# A nanobody against the helicase HrpA

The starting design was a 118-residue nanobody (VHH) placed against a largely helical segment of the ATP-dependent helicase HrpA from Enterobacterales. All structures and outcomes here were computed, and none was tested experimentally. Numbering is sequential along each chain, not by an antibody scheme.

Target: MFNINKSQLSGLVYRGFVTGNGYQRLGDTLRYLHGIERRLEKLPVDPHSDQARMLKVQAVEQAWQSWRNKLPPQCQDDEEVQAIRWMLEELRISYFAQQLGTPYPISDKRILQAMEQLG

Starting design: QVQLQESGGGLVQAGGSLRLSCAASGTISSISGMGWYRQAPGKERELVAGILRSGLTAYADSVKSRFTISRDNAKNTVYLQMNSLKPEDTAVYYCAATLKSDLRKEYWGQGTQVTVSS

Co-folded model of the target and the binder:
Amino acid sequence: MFNINKSQLSGLVYRGFVTGNGYQRLGDTLRYLHGIERRLEKLPVDPHSDQARMLKVQAVEQAWQSWRNKLPPQCQDDEEVQAIRWMLEELRISYFAQQLGTPYPISDKRILQAMEQLG
Amino acid sequence: QVQLQESGGGLVQAGGSLRLSCAASGTISSISGMGWYRQAPGKERELVAGILRSGLTAYADSVKSRFTISRDNAKNTVYLQMNSLKPEDTAVYYCAATLKSDLRKEYWGQGTQVTVSS
């Protein structure tokens, strides 16, 4: 069994899962795994670009966590709030594995707007 | 087109183990990856584990560390080793596969029943 990036894999699959009664598709999970493979292939070629993109993703993730922590505790795990976590996974695809495609347009600005619209 | 055949389900006591198998046939070169779903009575289907042809894997939090997905070296069969089984693992387990050309297209097996008694 091949595991190159356990920390990233845990964040993508185990902690970012939509839970409760929601359906999660195998195809999306495998696409996120393909994204990890593509990033690892590119990393030795251009580590500076990878680092710059990772810092941008980390900034958006930190903004999401800070915003979520300000919500009432009973709202922090709502499906709408957790859906923004999946937008973060699509952002990683767009930055690290753009050729795999995303199901909708994605950017750091769109994620921040989605948080503002939820309050 | 792809056909999937699950096997290995059954009745087991809590704390026990089972190994599920899924044999793929047909145009298997078109498969990008495979995985397992489960559906308990009165609940929606949920993804349990997935595996790429490269061997990279992902697991649901509820089964992490207890279940292991693997594939045969011939790349036509995937397995789900289920250890430390709990009554809440009782479900019909479905093998699924996605295509290289479109990861949204999924092929499904007919399912195999796993029942864990307390």

The nanobody lay along the target helix running from L26 to E37. Framework Y37 and L47 and CDR3 T98 gathered around target L26, whose backbone was hydrogen-bonded by binder Y37 and E106. In CDR2, L52, L56 and A58 covered target L33 and its neighbours, and S54 hydrogen-bonded to target E37. Binder L103 rested on target G27 and R31.

## S54G and Y59T

This pair of CDR2 replacements was predicted to be neutral. G54 gave up the hydrogen bond to target E37, and position 59 went from grazing target Y14 to grazing V13. The pose shifted, suggesting that the hydrogen bond was dispensable or compensated. The parent sequence was kept.

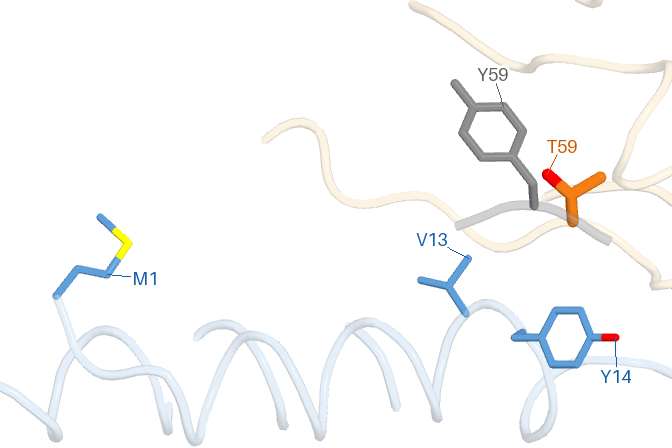
Y59T near target V13 and Y14, with the old side chain gray, the new one orange and target residues blue. Only one of the repeated predictions is pictured each time, with dashes for its possible hydrogen bonds; the text goes by what most predictions agree on, which may be fewer bonds.

## G35M and L56I

With G35M in CDR1 and L56I in CDR2, computed binding fell sharply, and no reliable pose emerged. G35 had lain near target L26, and L56 against target L33 and I36. Either added bulk or altered branching could have spoiled the fit.

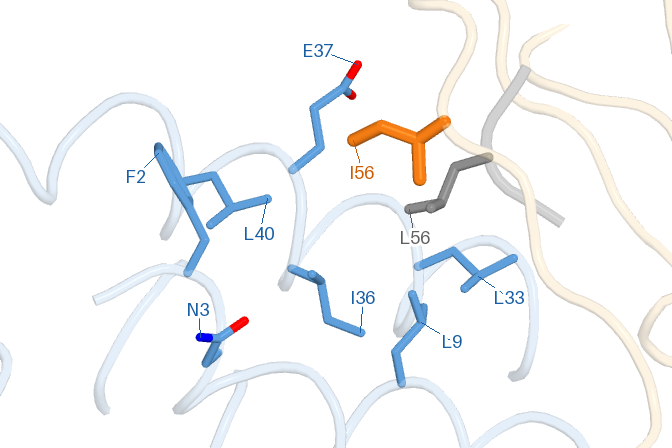
L56I near target L33, I36 and E37.

## G35F, L52I and T57A

These replacements ranked worse. F35 reached target L26, T29, L30 and L33, but I52 lost L30, and A57 made no lasting contact. As the pose moved, binder Y37 lost its hydrogen bond and L47 left target L26. The new ring may have displaced more than it contributed.

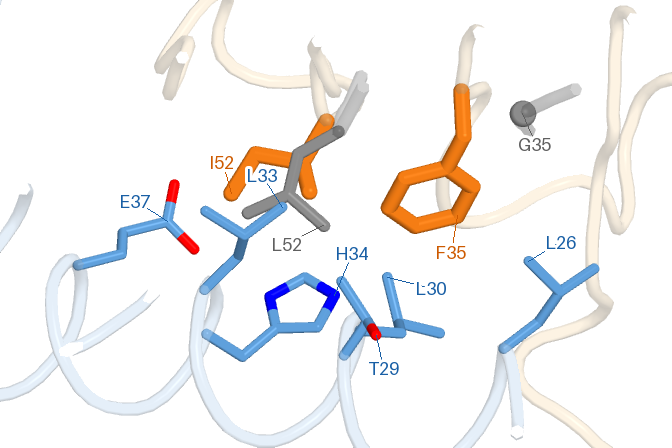
L52I and G35F with target L26, L30, L33 and H34.

## L52V and S54Y

The calculation strongly disfavored L52V with S54Y, giving no dependable pose. One replacement shortened a side chain spanning target L30 to E37, while the other put a large ring beside E37. Their effects could not be separated.

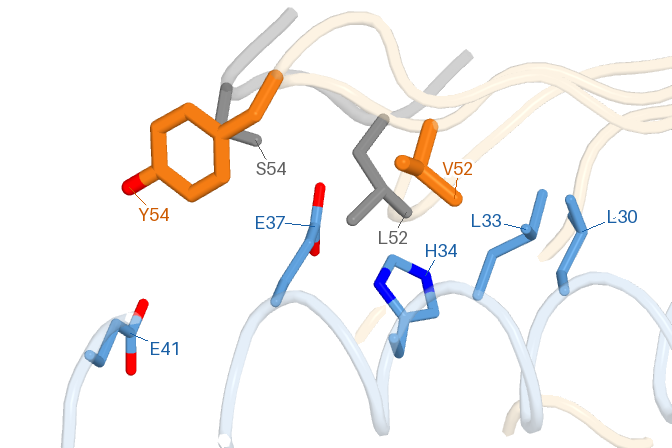
L52V and S54Y beside target L33, H34 and E37.

## S32N, S54L and T98V

This design, altered in every CDR, ranked far worse and had no trustworthy pose. S32 had skimmed target L30 and H34. Leucine could not reproduce the hydrogen bond from S54 to target E37, and valine removed a hydroxyl beside target L26 and L30.

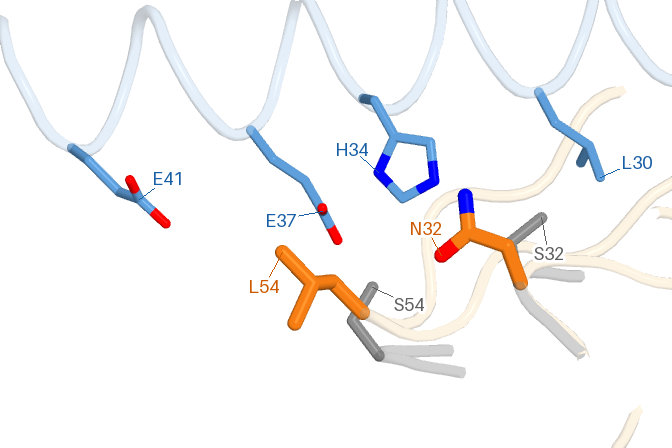
S54L and S32N, overlaid on the parent pose, near target H34 and E37.

## I51L and A58I

Together, these CDR2 replacements were predicted to be highly deleterious, leaving the pose unresolved. I51 had only brushed target L30, whereas the methyl of A58 sat against target L33, where isoleucine may have lacked room.

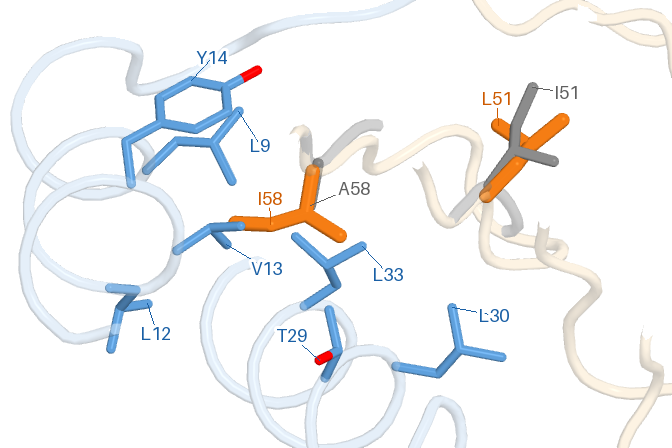
A58I and I51L, overlaid on the parent pose, near target L12, L30 and L33.

## L52V and L103D

L52V with L103D outperformed the parent sequence in silico. V52 retained target L30, L33 and H34 while releasing E37. In CDR3, D103 traded hydrophobic packing on target R31 for salt bridges with R25 and R31, and its backbone bonded to R25. A carboxylate plausibly suited these arginines despite nearby target D28. The backbone of binder S32 also bonded to target H34.

This design became the parent sequence. Its tolerance of valine cast suspicion on S54Y in the earlier pairing.

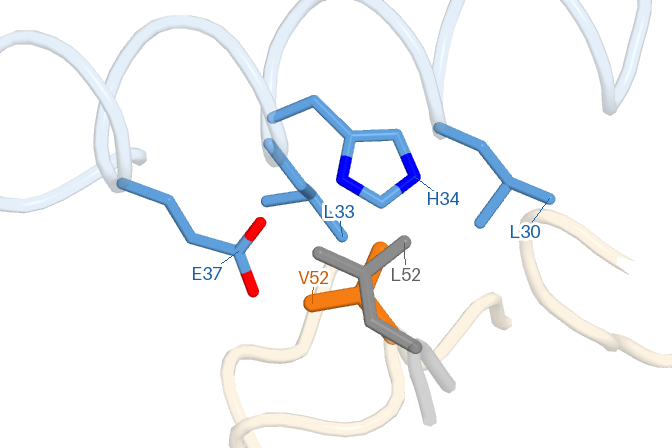
L52V against target L30, L33, H34 and E37.

## S32N, M34E and Y59W

Computed binding went up with these replacements. N32 kept the backbone bond to target H34 and added another through its amide. W59 packed on target V13, where tyrosine had scarcely reached the target. E34, like methionine, only skirted target L26 and L30. The new contacts may have outweighed some lost CDR3 packing, though no replacement was tested alone. All were carried forward in the new parent sequence.

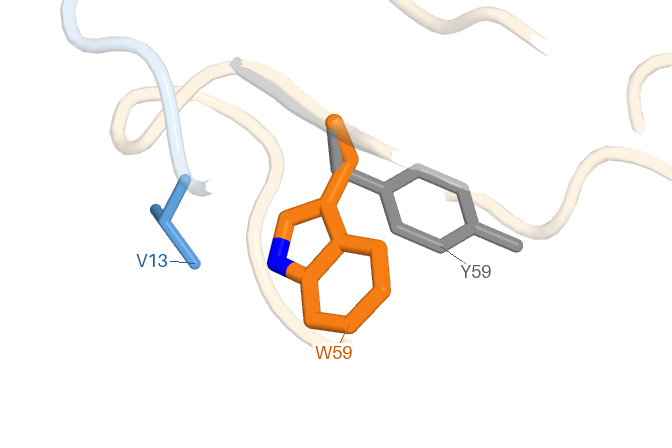
Y59W beside target V13, with the old binder overlaid on the new pose.

## D103P and R104G

These CDR3 replacements left the ranking essentially unchanged, so the parent sequence stood. Proline, lacking an amide hydrogen, lost the backbone bond to target R25, and position 104 remained peripheral. Binder T98 regained target L30, perhaps in compensation. Aspartate at 103 thus appeared nonessential here.

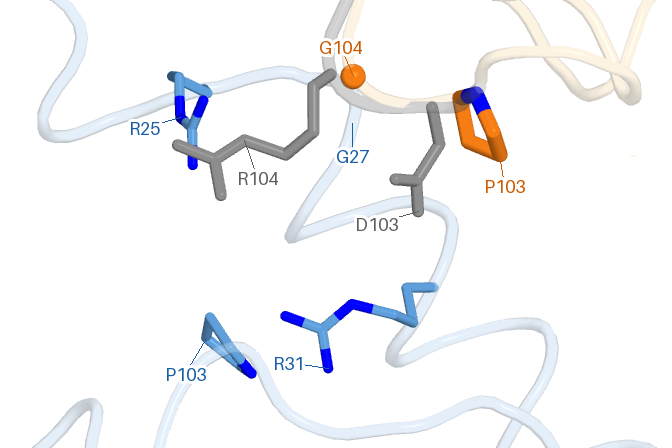
D103P and R104G near target R25, G27 and R31.

## G50I and A96Y

Introducing G50I in CDR2 and A96Y in CDR3 lowered computed binding steeply, with no credible pose. G50 had faced target L26, L30 and L33, and A96 had approached L26. Their small size may have provided clearance for the helix.

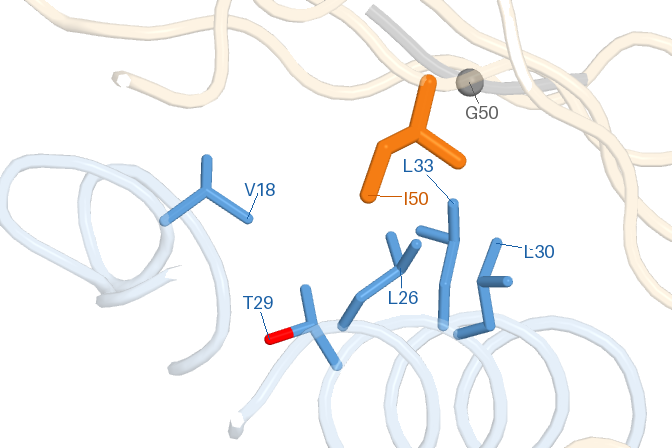
G50I facing target L26, L30 and L33.

## S54Y and A96Y

This combination also underperformed badly in silico and found no reliable pose. It replaced small residues beside target E37 and L26 with large rings. Both replacements had appeared in poorly ranked designs, but never alone, so either could have been responsible.

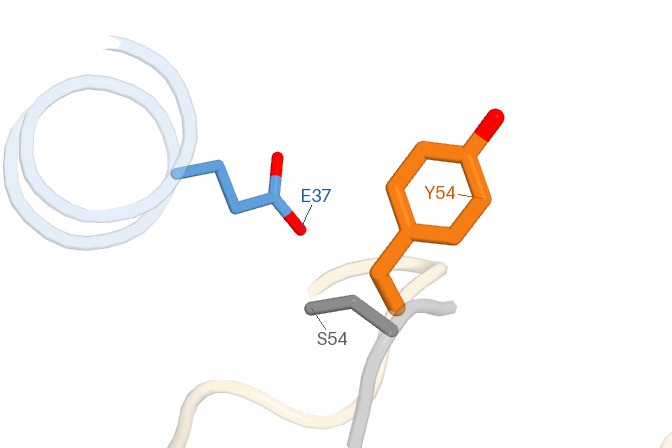
S54Y, overlaid on the parent pose, beside target E37.

## T98Q and R104F

The calculation was indifferent to T98Q with R104F. Position 98 moved its packing from target L26 to L30, and F104 made no persistent contact. Binder E106 switched its hydrogen bond from the backbone of target L26 to that of G27. CDR3 seemingly exchanged comparable contacts, and the parent sequence remained.

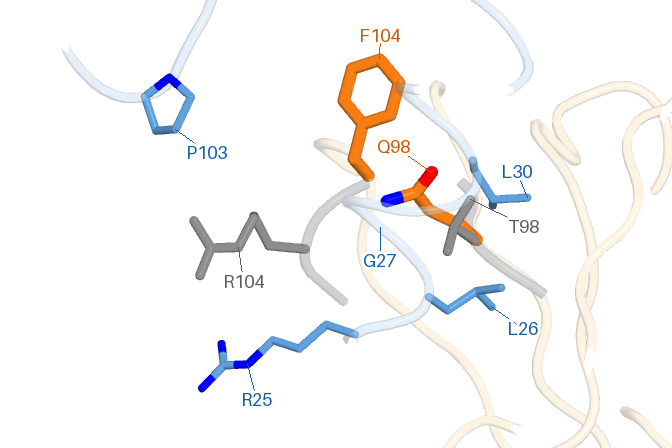
T98Q and R104F near target R25, L26, G27 and L30.

## N32L and A58V

N32L with A58V ranked far worse. L32 packed on target L30 but forfeited the hydrogen bonds to H34, which binder V52 also left. V58 kept target L33 and exchanged L12 for F17. Lost polar pairing, crowding at 58, or both could explain the drop.

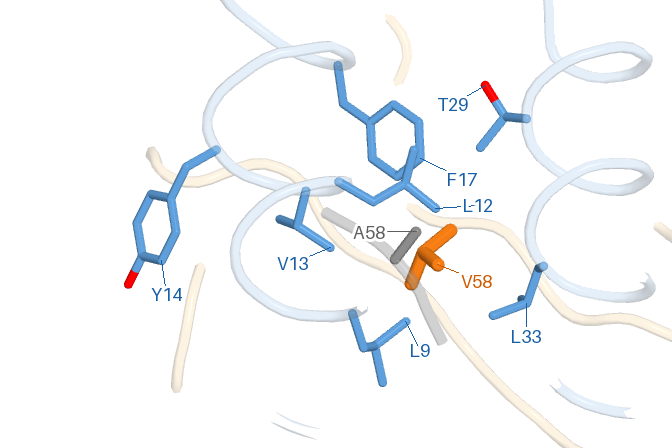
A58V among target L12, F17 and L33.

## V52I, S54R and T98S

These replacements were predicted to be deleterious. I52 extended to target E37, and R54 formed salt bridges with target E37 and E41. However, S98 lost firm packing on target L26, and binder D103 again approached the like-charged target D28. The salt bridges, possibly weakened by solvent exposure, did not secure a net gain.

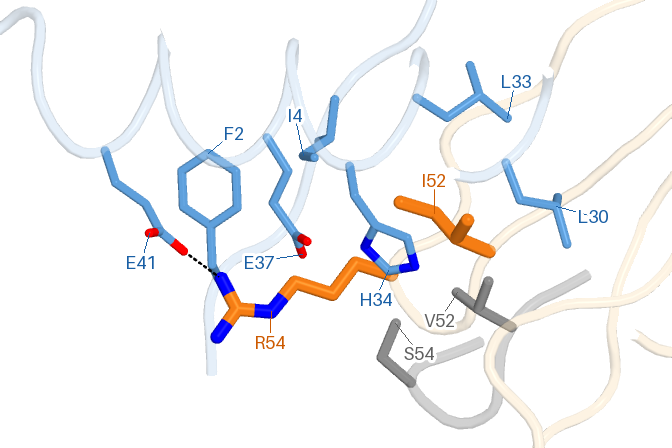
V52I and S54R near target H34, E37 and E41.

## G33Q and R104M

Computed binding collapsed with G33Q and R104M, and no convincing pose remained. The original residues had only grazed target L30 and R25, respectively. Since position 104 had accepted glycine and phenylalanine, crowding from glutamine in CDR1 was the likelier cause.

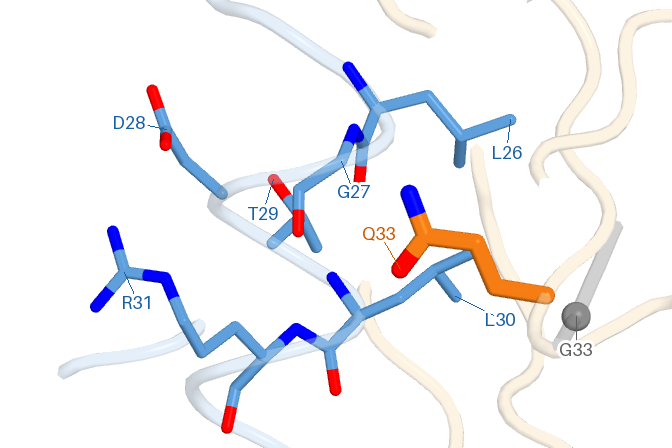
G33Q, overlaid on the parent pose, near target G27, L30 and R31.

## L56M and A58D

This CDR2 pair was heavily disfavored. M56 broadened its contacts from target I36 to L33 and E37, but D58 placed a carboxylate against hydrophobic target F17 and L33, probably at a desolvation cost. The pose shifted, and binder N32 lost its backbone bond to target H34.

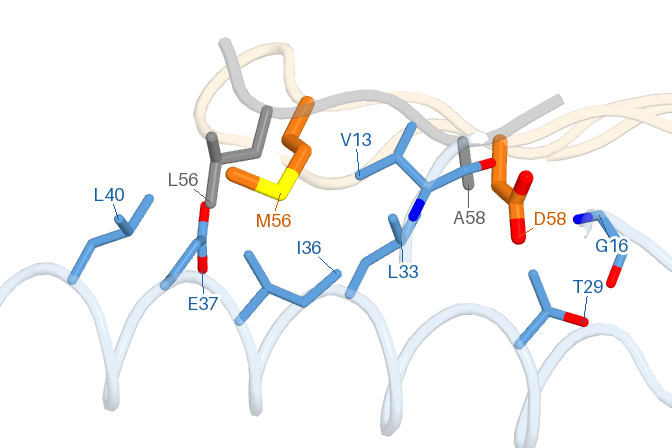
A58D and L56M near target L33, I36 and E37.

## G50F and S54G

G50F with S54G ranked far below the parent sequence, without a dependable pose. G54 removed the hydroxyl that bonded to target E37, a loss tolerated earlier. Suspicion therefore fell mainly on F50, whose ring may have collided with target L26, L30 or L33.

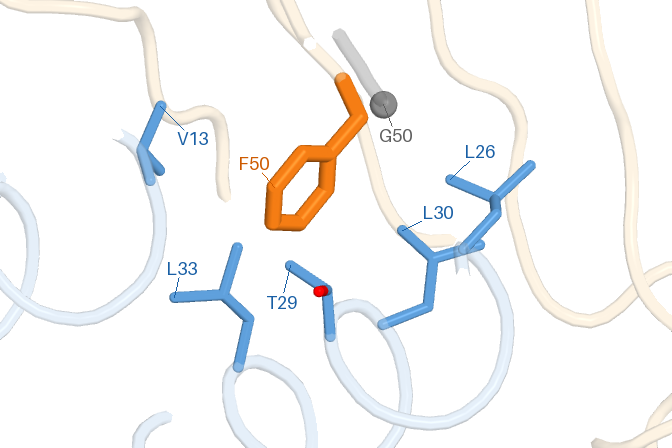
G50F facing target L26, T29, L30 and L33.

## The resulting design

The best design carried S32N, M34E, L52V, Y59W and L103D. It ranked far above the start, and its predicted interface was moderately confident.

Final design: QVQLQESGGGLVQAGGSLRLSCAASGTISSINGEGWYRQAPGKERELVAGIVRSGLTAWADSVKSRFTISRDNAKNTVYLQMNSLKPEDTAVYYCAATLKSDDRKEYWGQGTQVTVSS

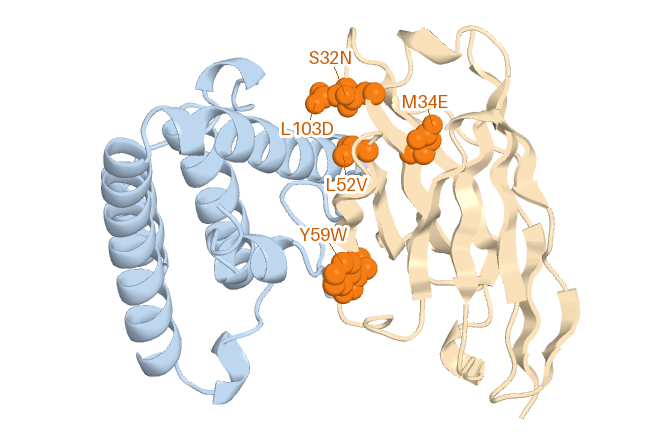
The final complex, with the target pale blue, the binder pale orange and side chains differing from the start as orange spheres.

## What the predictions favored

The predictions favored a close hydrophobic fit along target L26, L30, L33 and I36, supplied by binder Y37, L47, V52, L56, A58 and T98, with W59 reaching target V13. Polar groups framed this core: binder Y37 and E106 at the backbone of target L26, N32 at target H34, S54 at target E37 and D103 at target R25. Binder positions 98, 103 and 104 allowed some variety.

The clearest thing to avoid was bulk facing the helix. Every design that enlarged binder G33, G35, G50, S54, A58 or A96 ranked worse, although always alongside other replacements. The calculation favored small side chains there, no charge against target L33, and a hydrogen-bonding partner for target H34.